# Side-chain variants of a minibinder against polynucleotide kinase

The starting design is an 84-residue minibinder whose first two helices lie against a patch of helices and loops on polynucleotide kinase from Verrucomicrobiota.

Target sequence: MLSKISKSNDKKMDQESLNKTWFIDIDGTIVKTRNNEQLDEAINSMGEKSYMSEVPIEKSINFIRSIPTSDTIVLTTARDSRHEDHTLKMLKHFRIRYDRILFDLRSGARVLINDIKPVGIAGNTEPLKMAYAINVRRNEGINMSNIIL

Starting design: NIEEEFGKFFEKFLKNFKGNLKYDLRKYGDEDEEEYEEFAKDFKKFLKSQMKEFKEEYPDEELDDEKWIEEFEKYIEKVFEELR

A model of the two together, with the target as the first chain:
Amino acid sequence: MLSKISKSNDKKMDQESLNKTWFIDIDGTIVKTRNNEQLDEAINSMGEKSYMSEVPIEKSINFIRSIPTSDTIVLTTARDSRHEDHTLKMLKHFRIRYDRILFDLRSGARVLINDIKPVGIAGNTEPLKMAYAINVRRNEGINMSNIIL
Amino acid sequence: NIEEEFGKFFEKFLKNFKGNLKYDLRKYGDEDEEEYEEFAKDFKKFLKSQMKEFKEEYPDEELDDEKWIEEFEKYIEKVFEELR
Repeated sequence: MLSKISKSNDKKMDQESLNKTWFIDIDGTIVKTRNNEQLDEAINSMGEKSYMSEVPIEKSINFIRSIPTSDTIVLTTARDSRHEDHTLKMLKHFRIRYDRILFDLRSGARVLINDIKPVGIAGNTEPLKMAYAINVRRNEGINMSNIIL
Repeated sequence: NIEEEFGKFFEKFLKNFKGNLKYDLRKYGDEDEEEYEEFAKDFKKFLKSQMKEFKEEYPDEELDDEKWIEEFEKYIEKVFEELR
């Protein structure tokens, strides 16, 4: 599984020497999904330790741990910013690496728009695709076979 | 073969272990030895999970689990010494 990502990077080292930015969803992707009302309930019933009730998806945690530390990780979530403290405690508790986190996103699609990198900028012999969209099944984790770059 | 392919993964795995540990220390400023131990425990679990996946992908080949675990344990000790 990691070999597919590694193999792709090795095959195109001269063409893809640039570090990546990973935009990774929280609920249903790296932890079992919860909506804002369910988070409110957990906080009301458990107080400051509510983050311990969250359920990490092992496959996704392992994926994040396989991302080179020179890459940037941006977590994205529709969680309300009122759950920021709970969420940050959860991320620390499960040792989930991230560089930035964006709260208050809308519940609809996340659309990434980026230009194509022209030939020669990074030593590439063909234009480089710079925007990828990867959908995973809810609560099943990030499958390396779904990551084709 | 399985040993060669796992070796390629393992090299990156070691770099990621050290990098993630350094990142966490910078982000939270915690150099508690207990925190280092928990990181090592989490990555050992990750290593074992990957051993299982490699065995499933190469069902007719054998992976020397004890060798790779011992190599990681040696590396953990080396990294902990460097960070002291």

On binder helix 1, N16 hydrogen-bonds to the backbone of target R65 and S66, while Y23 rests against target R97 and Y98 and hydrogen-bonds to the Y98 backbone. Binder K27 lies on target Y98, and binder Y28 on target K92. On helix 2, binder F39 meets target R95, and binder D42 forms salt bridges with target R65 and R95. Binder F43 and F46 both contact target R65, with F46 also covering target N62 and S66, and binder E53 touches target M1.

However plausible they look, all structures and binding effects described here are computed predictions, not measurements. Each design is made from, and compared with, the best one so far, called the template.

## Contacts around target Y98, K92 and R65

The mutation K27S scores below the template. Binder K27 lies along the ring of target Y98, and serine is probably too short to do so. The variant has no reliably predicted pose, so its own contacts are unknown.

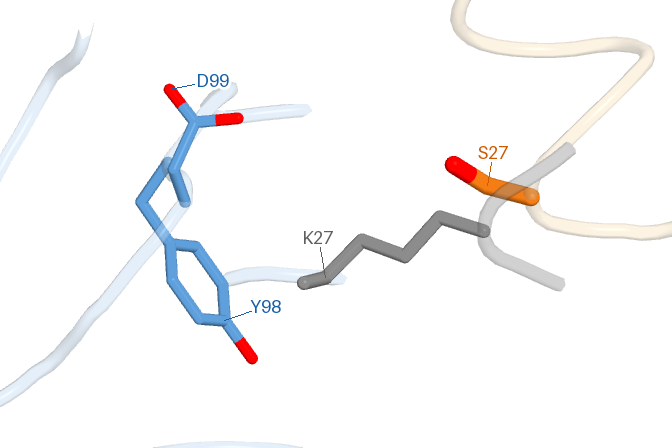
K27S beside target Y98 and D99, with the old side chain in gray, the new one in orange and target residues in blue. Throughout, dashed lines are the polar contacts of just the one model drawn; a bond that most other predictions lack is treated as absent in the text.

Y28K also scores below the template. It replaces a ring that rests on target K92 with a positive charge, which may repel that lysine, although the variant cannot be placed with confidence.

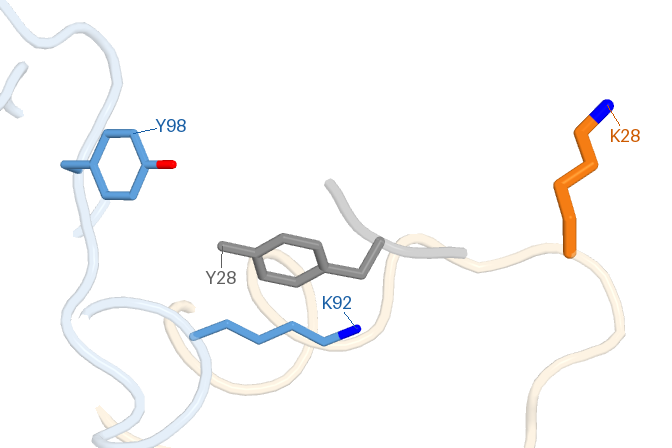
Y28K laid onto the earlier design's pose, with target K92 and Y98.

With F46M, the design scores about level with the template, and the mutation is not kept. Methionine is hydrophobic and flexible and might substitute for the ring over target N62, R65 and S66, but the pose is too uncertain to confirm this.

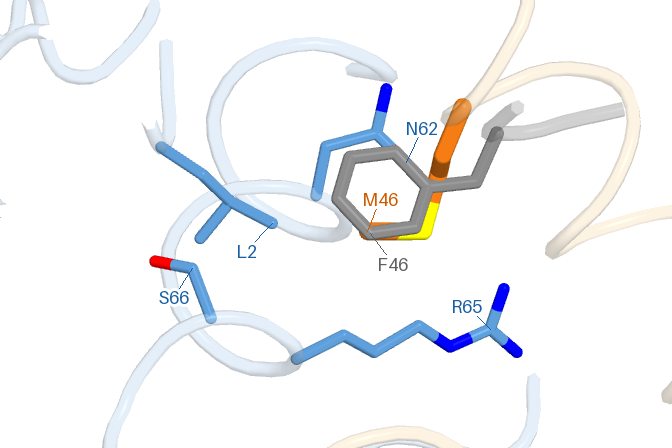
F46M with target L2, N62, R65 and S66.

## Helix 2 near target R95 and positions along helix 1

E38R makes no appreciable difference, and the template stays. Both glutamate and arginine only graze target R95, which may be why reversing the charge matters so little.

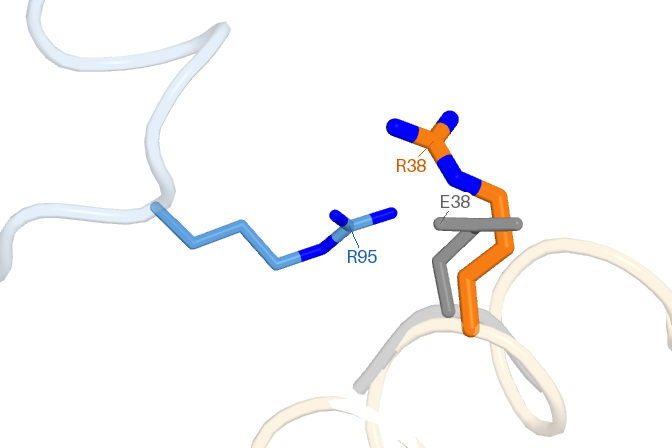
E38R next to target R95.

The Y28L design scores below the template. Its pose is unresolved, but leucine carries no charge, so repulsion cannot explain both results at this position. The likelier common cause is loss of the broad tyrosine ring against target K92.

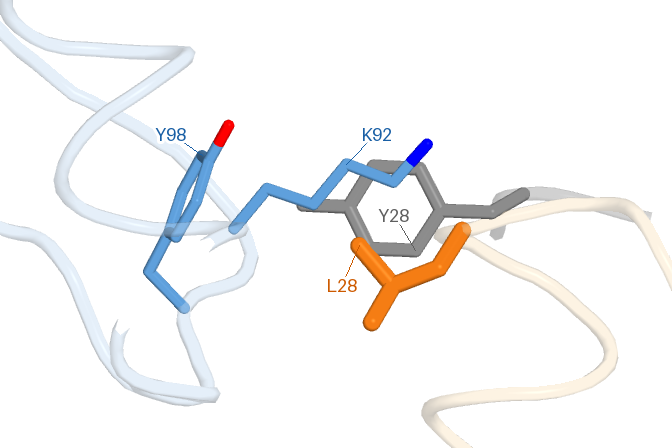
Y28L superimposed on the earlier design's pose, with target K92 and Y98.

F9N scores below the template too. Binder F9 has no persistent target contact and the variant has no dependable pose, so contacts do not explain the result. A small polar residue in place of phenylalanine may disturb the binder's own packing.

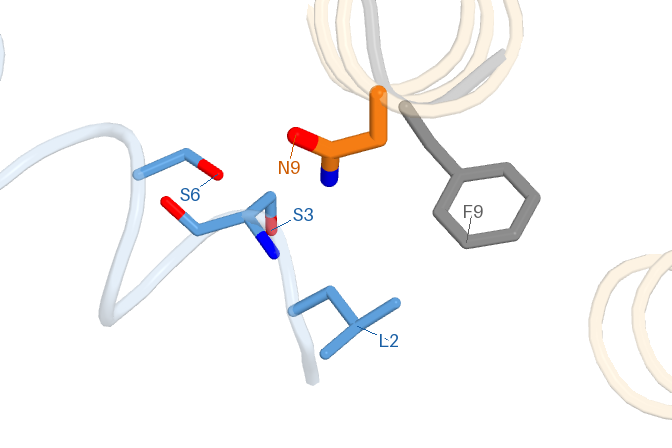
F9N laid onto the earlier design's pose, with target L2, S3 and S6.

G19E gives a design that scores below the template. Binder G19 just brushes target T69, and there may be too little room for a long, charged side chain. No trustworthy pose is available to check this.

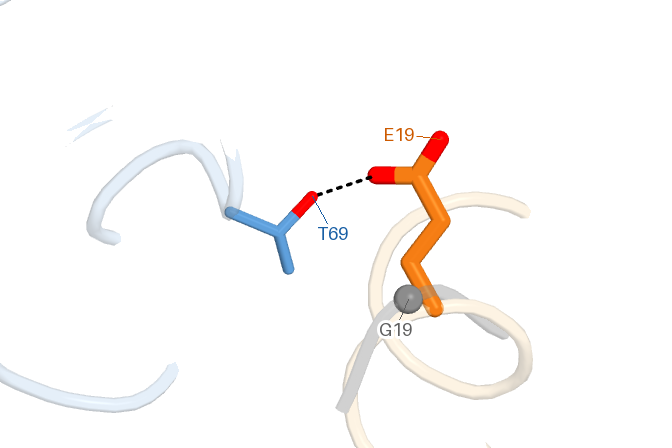
G19E beside target T69.

## Helix 2 against target R95 and R65

E38S scores above the template and replaces it. Where glutamate hardly reaches target R95, serine hydrogen-bonds to it, and binder N20 gains a hydrogen bond to target R97. Since E38R also removes the negative charge without benefit, the new hydrogen bonds are the more plausible source of the gain.

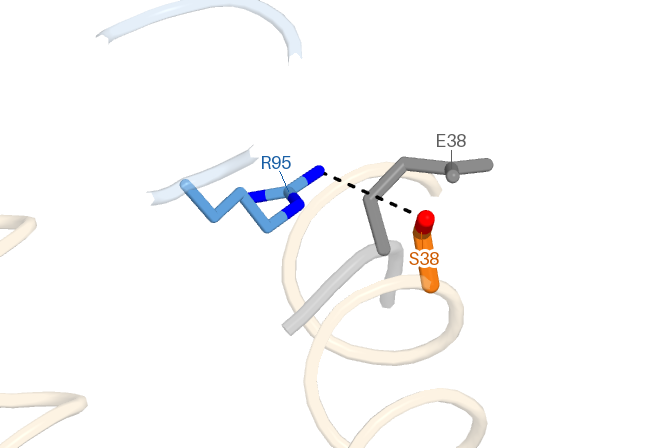
E38S next to target R95.

Adding F43W yields a design that scores far above the template, and it is carried forward. Tryptophan lies against target R65, as phenylalanine does, but the binder shifts its pose: binder F46 leaves target S66 and M144, and binder Q50 also leaves M144. The larger, electron-rich indole ring is generally a good partner for arginine, and a better fit on R65 may outweigh those losses. The shift itself could also contribute.

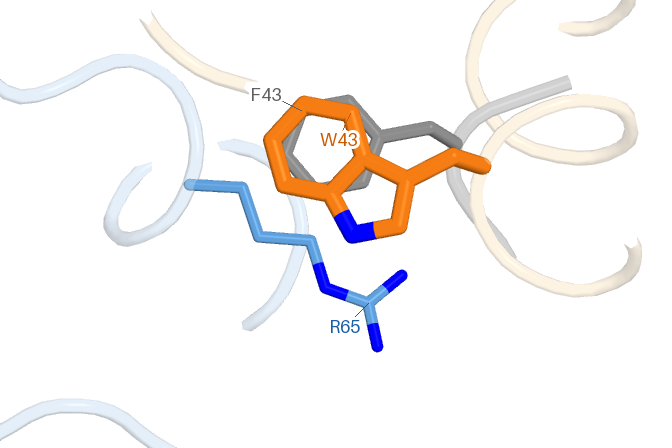
F43W against target R65.

## Helix 1 facing the target's N-terminus and the R95 to Y98 loop

K8I scores about the same as the template and is set aside. Binder K8 makes only glancing contact with target L2, and isoleucine holds no steady contact, which suggests a position peripheral to the interface.

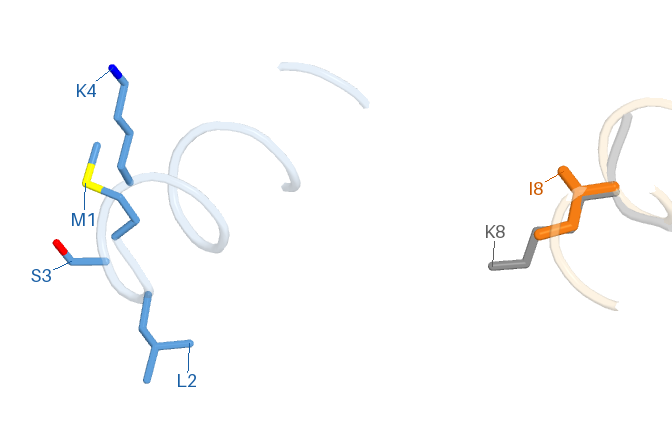
K8I near target M1, L2, S3 and K4.

Y23W and S38R, made together, score above the template, and both are carried forward. Binder W23 keeps the tyrosine's contacts with target R97 and Y98, including the backbone hydrogen bond, and extends to target I96. Binder R38 gives up the serine's hydrogen bond and puts a positive charge near target R95.

The surroundings change as well. Binder D24 now lies against target R95 and forms a salt bridge with it, while binder F39 loses contact with R95 and binder D42 loses its salt bridges to target R65 and R95. The wider reach of W23 is a plausible benefit, but neither mutation is tested alone on this template, so neither can take the credit.

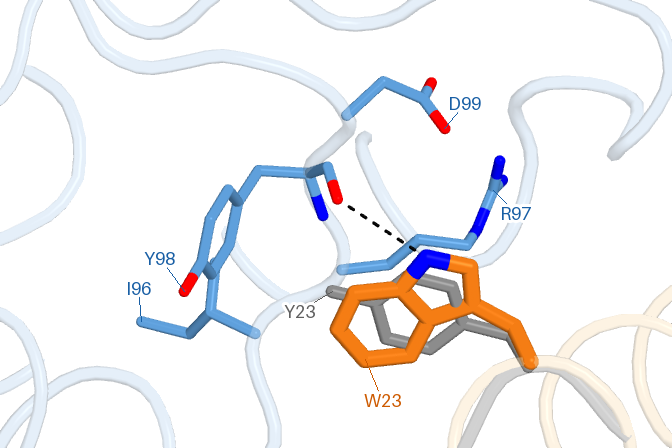
Y23W with target I96, R97, Y98 and D99.

The N20L design scores far below the template. Leucine still touches target R97 but cannot make the asparagine's hydrogen bond to it. Elsewhere, binder D24 loses its packing against target R95, while binder F39 regains contact there and binder N16 gains a hydrogen bond to the target R65 backbone. As leucine and asparagine are similar in size, the large drop suggests that R97 needs a polar partner here.

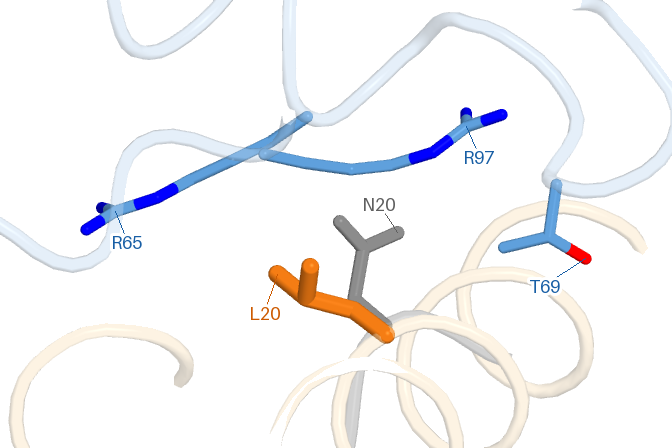
N20L with target R65, T69 and R97.

## The binder loop and the face toward target K92 and R95

D30K scores below the template. Neither residue at this binder loop position holds a contact with the target, though binder D24 again loses its packing against target R95. Direct contacts offer no explanation. The charge reversal may alter the loop, or may be unfavorable near a target patch rich in lysine and arginine.

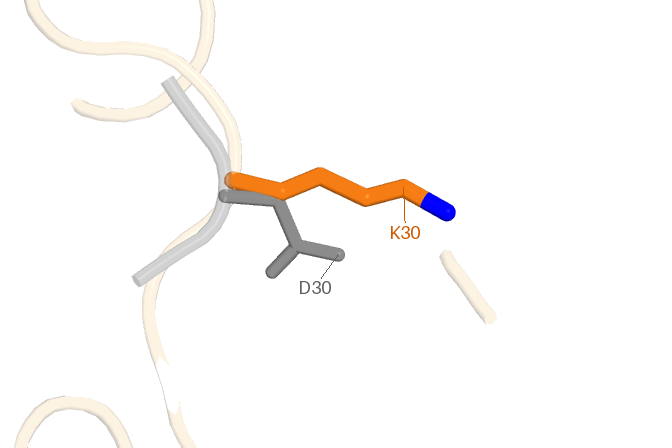
D30K, with no target residue close enough to be drawn.

With D24Y, the design scores above the template and takes its place. Tyrosine gives up the aspartate's salt bridge to target R95 but lies against both K92 and R95. Binder R38 and F39 also settle onto target R95, and binder N16 gains a hydrogen bond to the target R65 backbone, while binder N20 loses its packing on target R97. Lysine and arginine have long aliphatic stems, and covering them with a ring appears to be worth more here than pairing a charge.

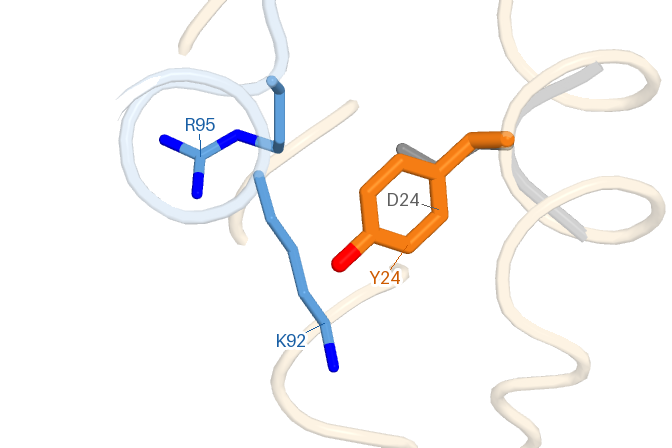
D24Y against target K92 and R95.

## Binder lysines facing target Y98 and E58

K27V scores on a par with the template and is not adopted. Valine loses the lysine's contact with target Y98 at no evident cost. Loss of that contact is therefore an incomplete explanation for K27S, unless it matters more in the starting design than in this template.

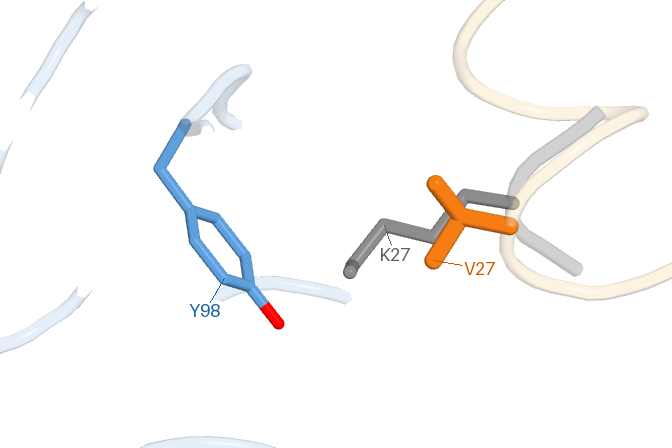
K27V beside target Y98.

K45R leaves the design scoring essentially level, so lysine stays. Arginine preserves the salt bridge to target E58 but also brings its positive charge close to target R65. Either basic residue seems able to serve here.

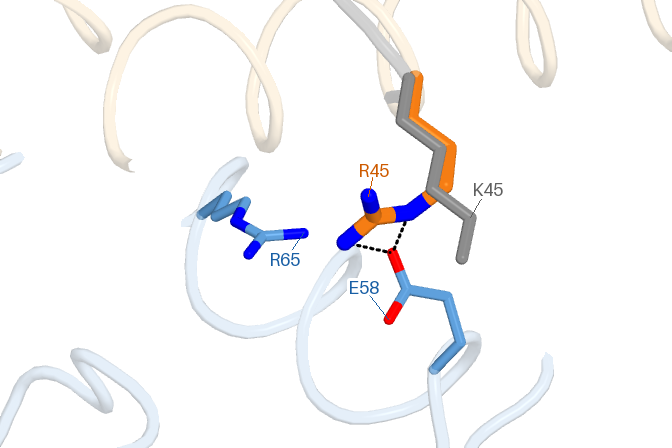
K45R with target E58 and R65.

The K27H design scores neither clearly above nor below the template, which is retained. Histidine keeps the contact with target Y98 and adds a hydrogen bond to it. Taken with K27V, this suggests that the template is little affected by gaining or losing contact at this position.

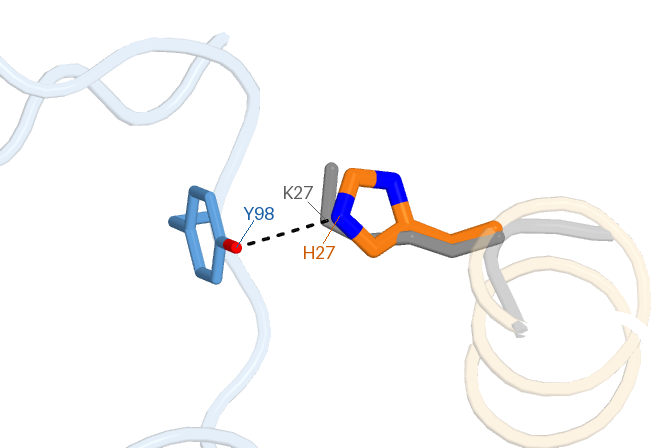
K27H beside target Y98.

## The interface as a whole

The best design overall is the one produced by D24Y. It differs from the start by Y23W, D24Y, E38R (by way of serine) and F43W. It scores far above the starting design, and its interface is predicted with confidence.

Final design: NIEEEFGKFFEKFLKNFKGNLKWYLRKYGDEDEEEYERFAKDWKKFLKSQMKEFKEEYPDEELDDEKWIEEFEKYIEKVFEELR

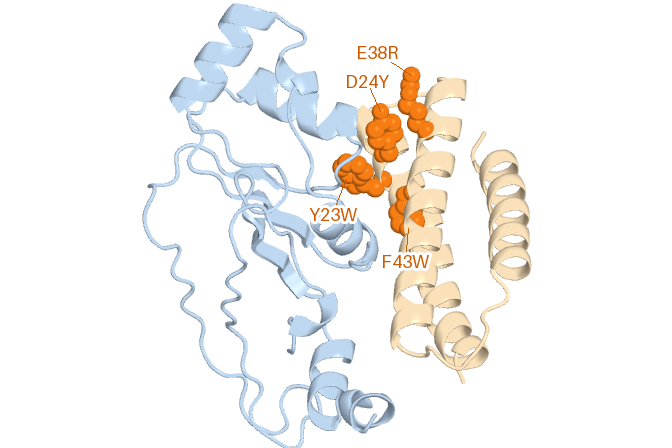
The whole final complex, with the target in pale blue, the binder in pale orange and the side chains that differ from the start as orange spheres.

The target presents a largely basic surface, and the predictions favor covering its long side chains with aromatic rings. The clearest case is tryptophan at binder position 43 against target R65. Tyrosine is favored at position 24 across target K92 and R95, and at position 28 on target K92. Binder W23 spans target I96 to Y98, though its support comes only from a paired mutation. Binder F39 and F46 complete the packing, on target R95 and on target N62 and R65 respectively.

Among these rings, the predictions favor well-placed polar groups, above all asparagine at binder position 20 as a hydrogen-bond partner for target R97. In the final model, binder N16 bonds to the backbone of target R65 and S66, and salt bridges join binder E35 to target R95, binder D42 to target R65 and R95, and binder K45 to target E58. Of these latter binder positions, only 45 is varied, and it accepts arginine. At binder position 38, serine is favored over glutamate, whereas the final arginine shows no benefit of its own.

The predictions disfavor leucine at binder position 20, lysine or leucine in place of Y28, glutamate in place of G19, asparagine in place of F9, and charge reversal at D30. Binder position 27 accepts valine or histidine in the final design, although serine there scores below lysine in the starting one.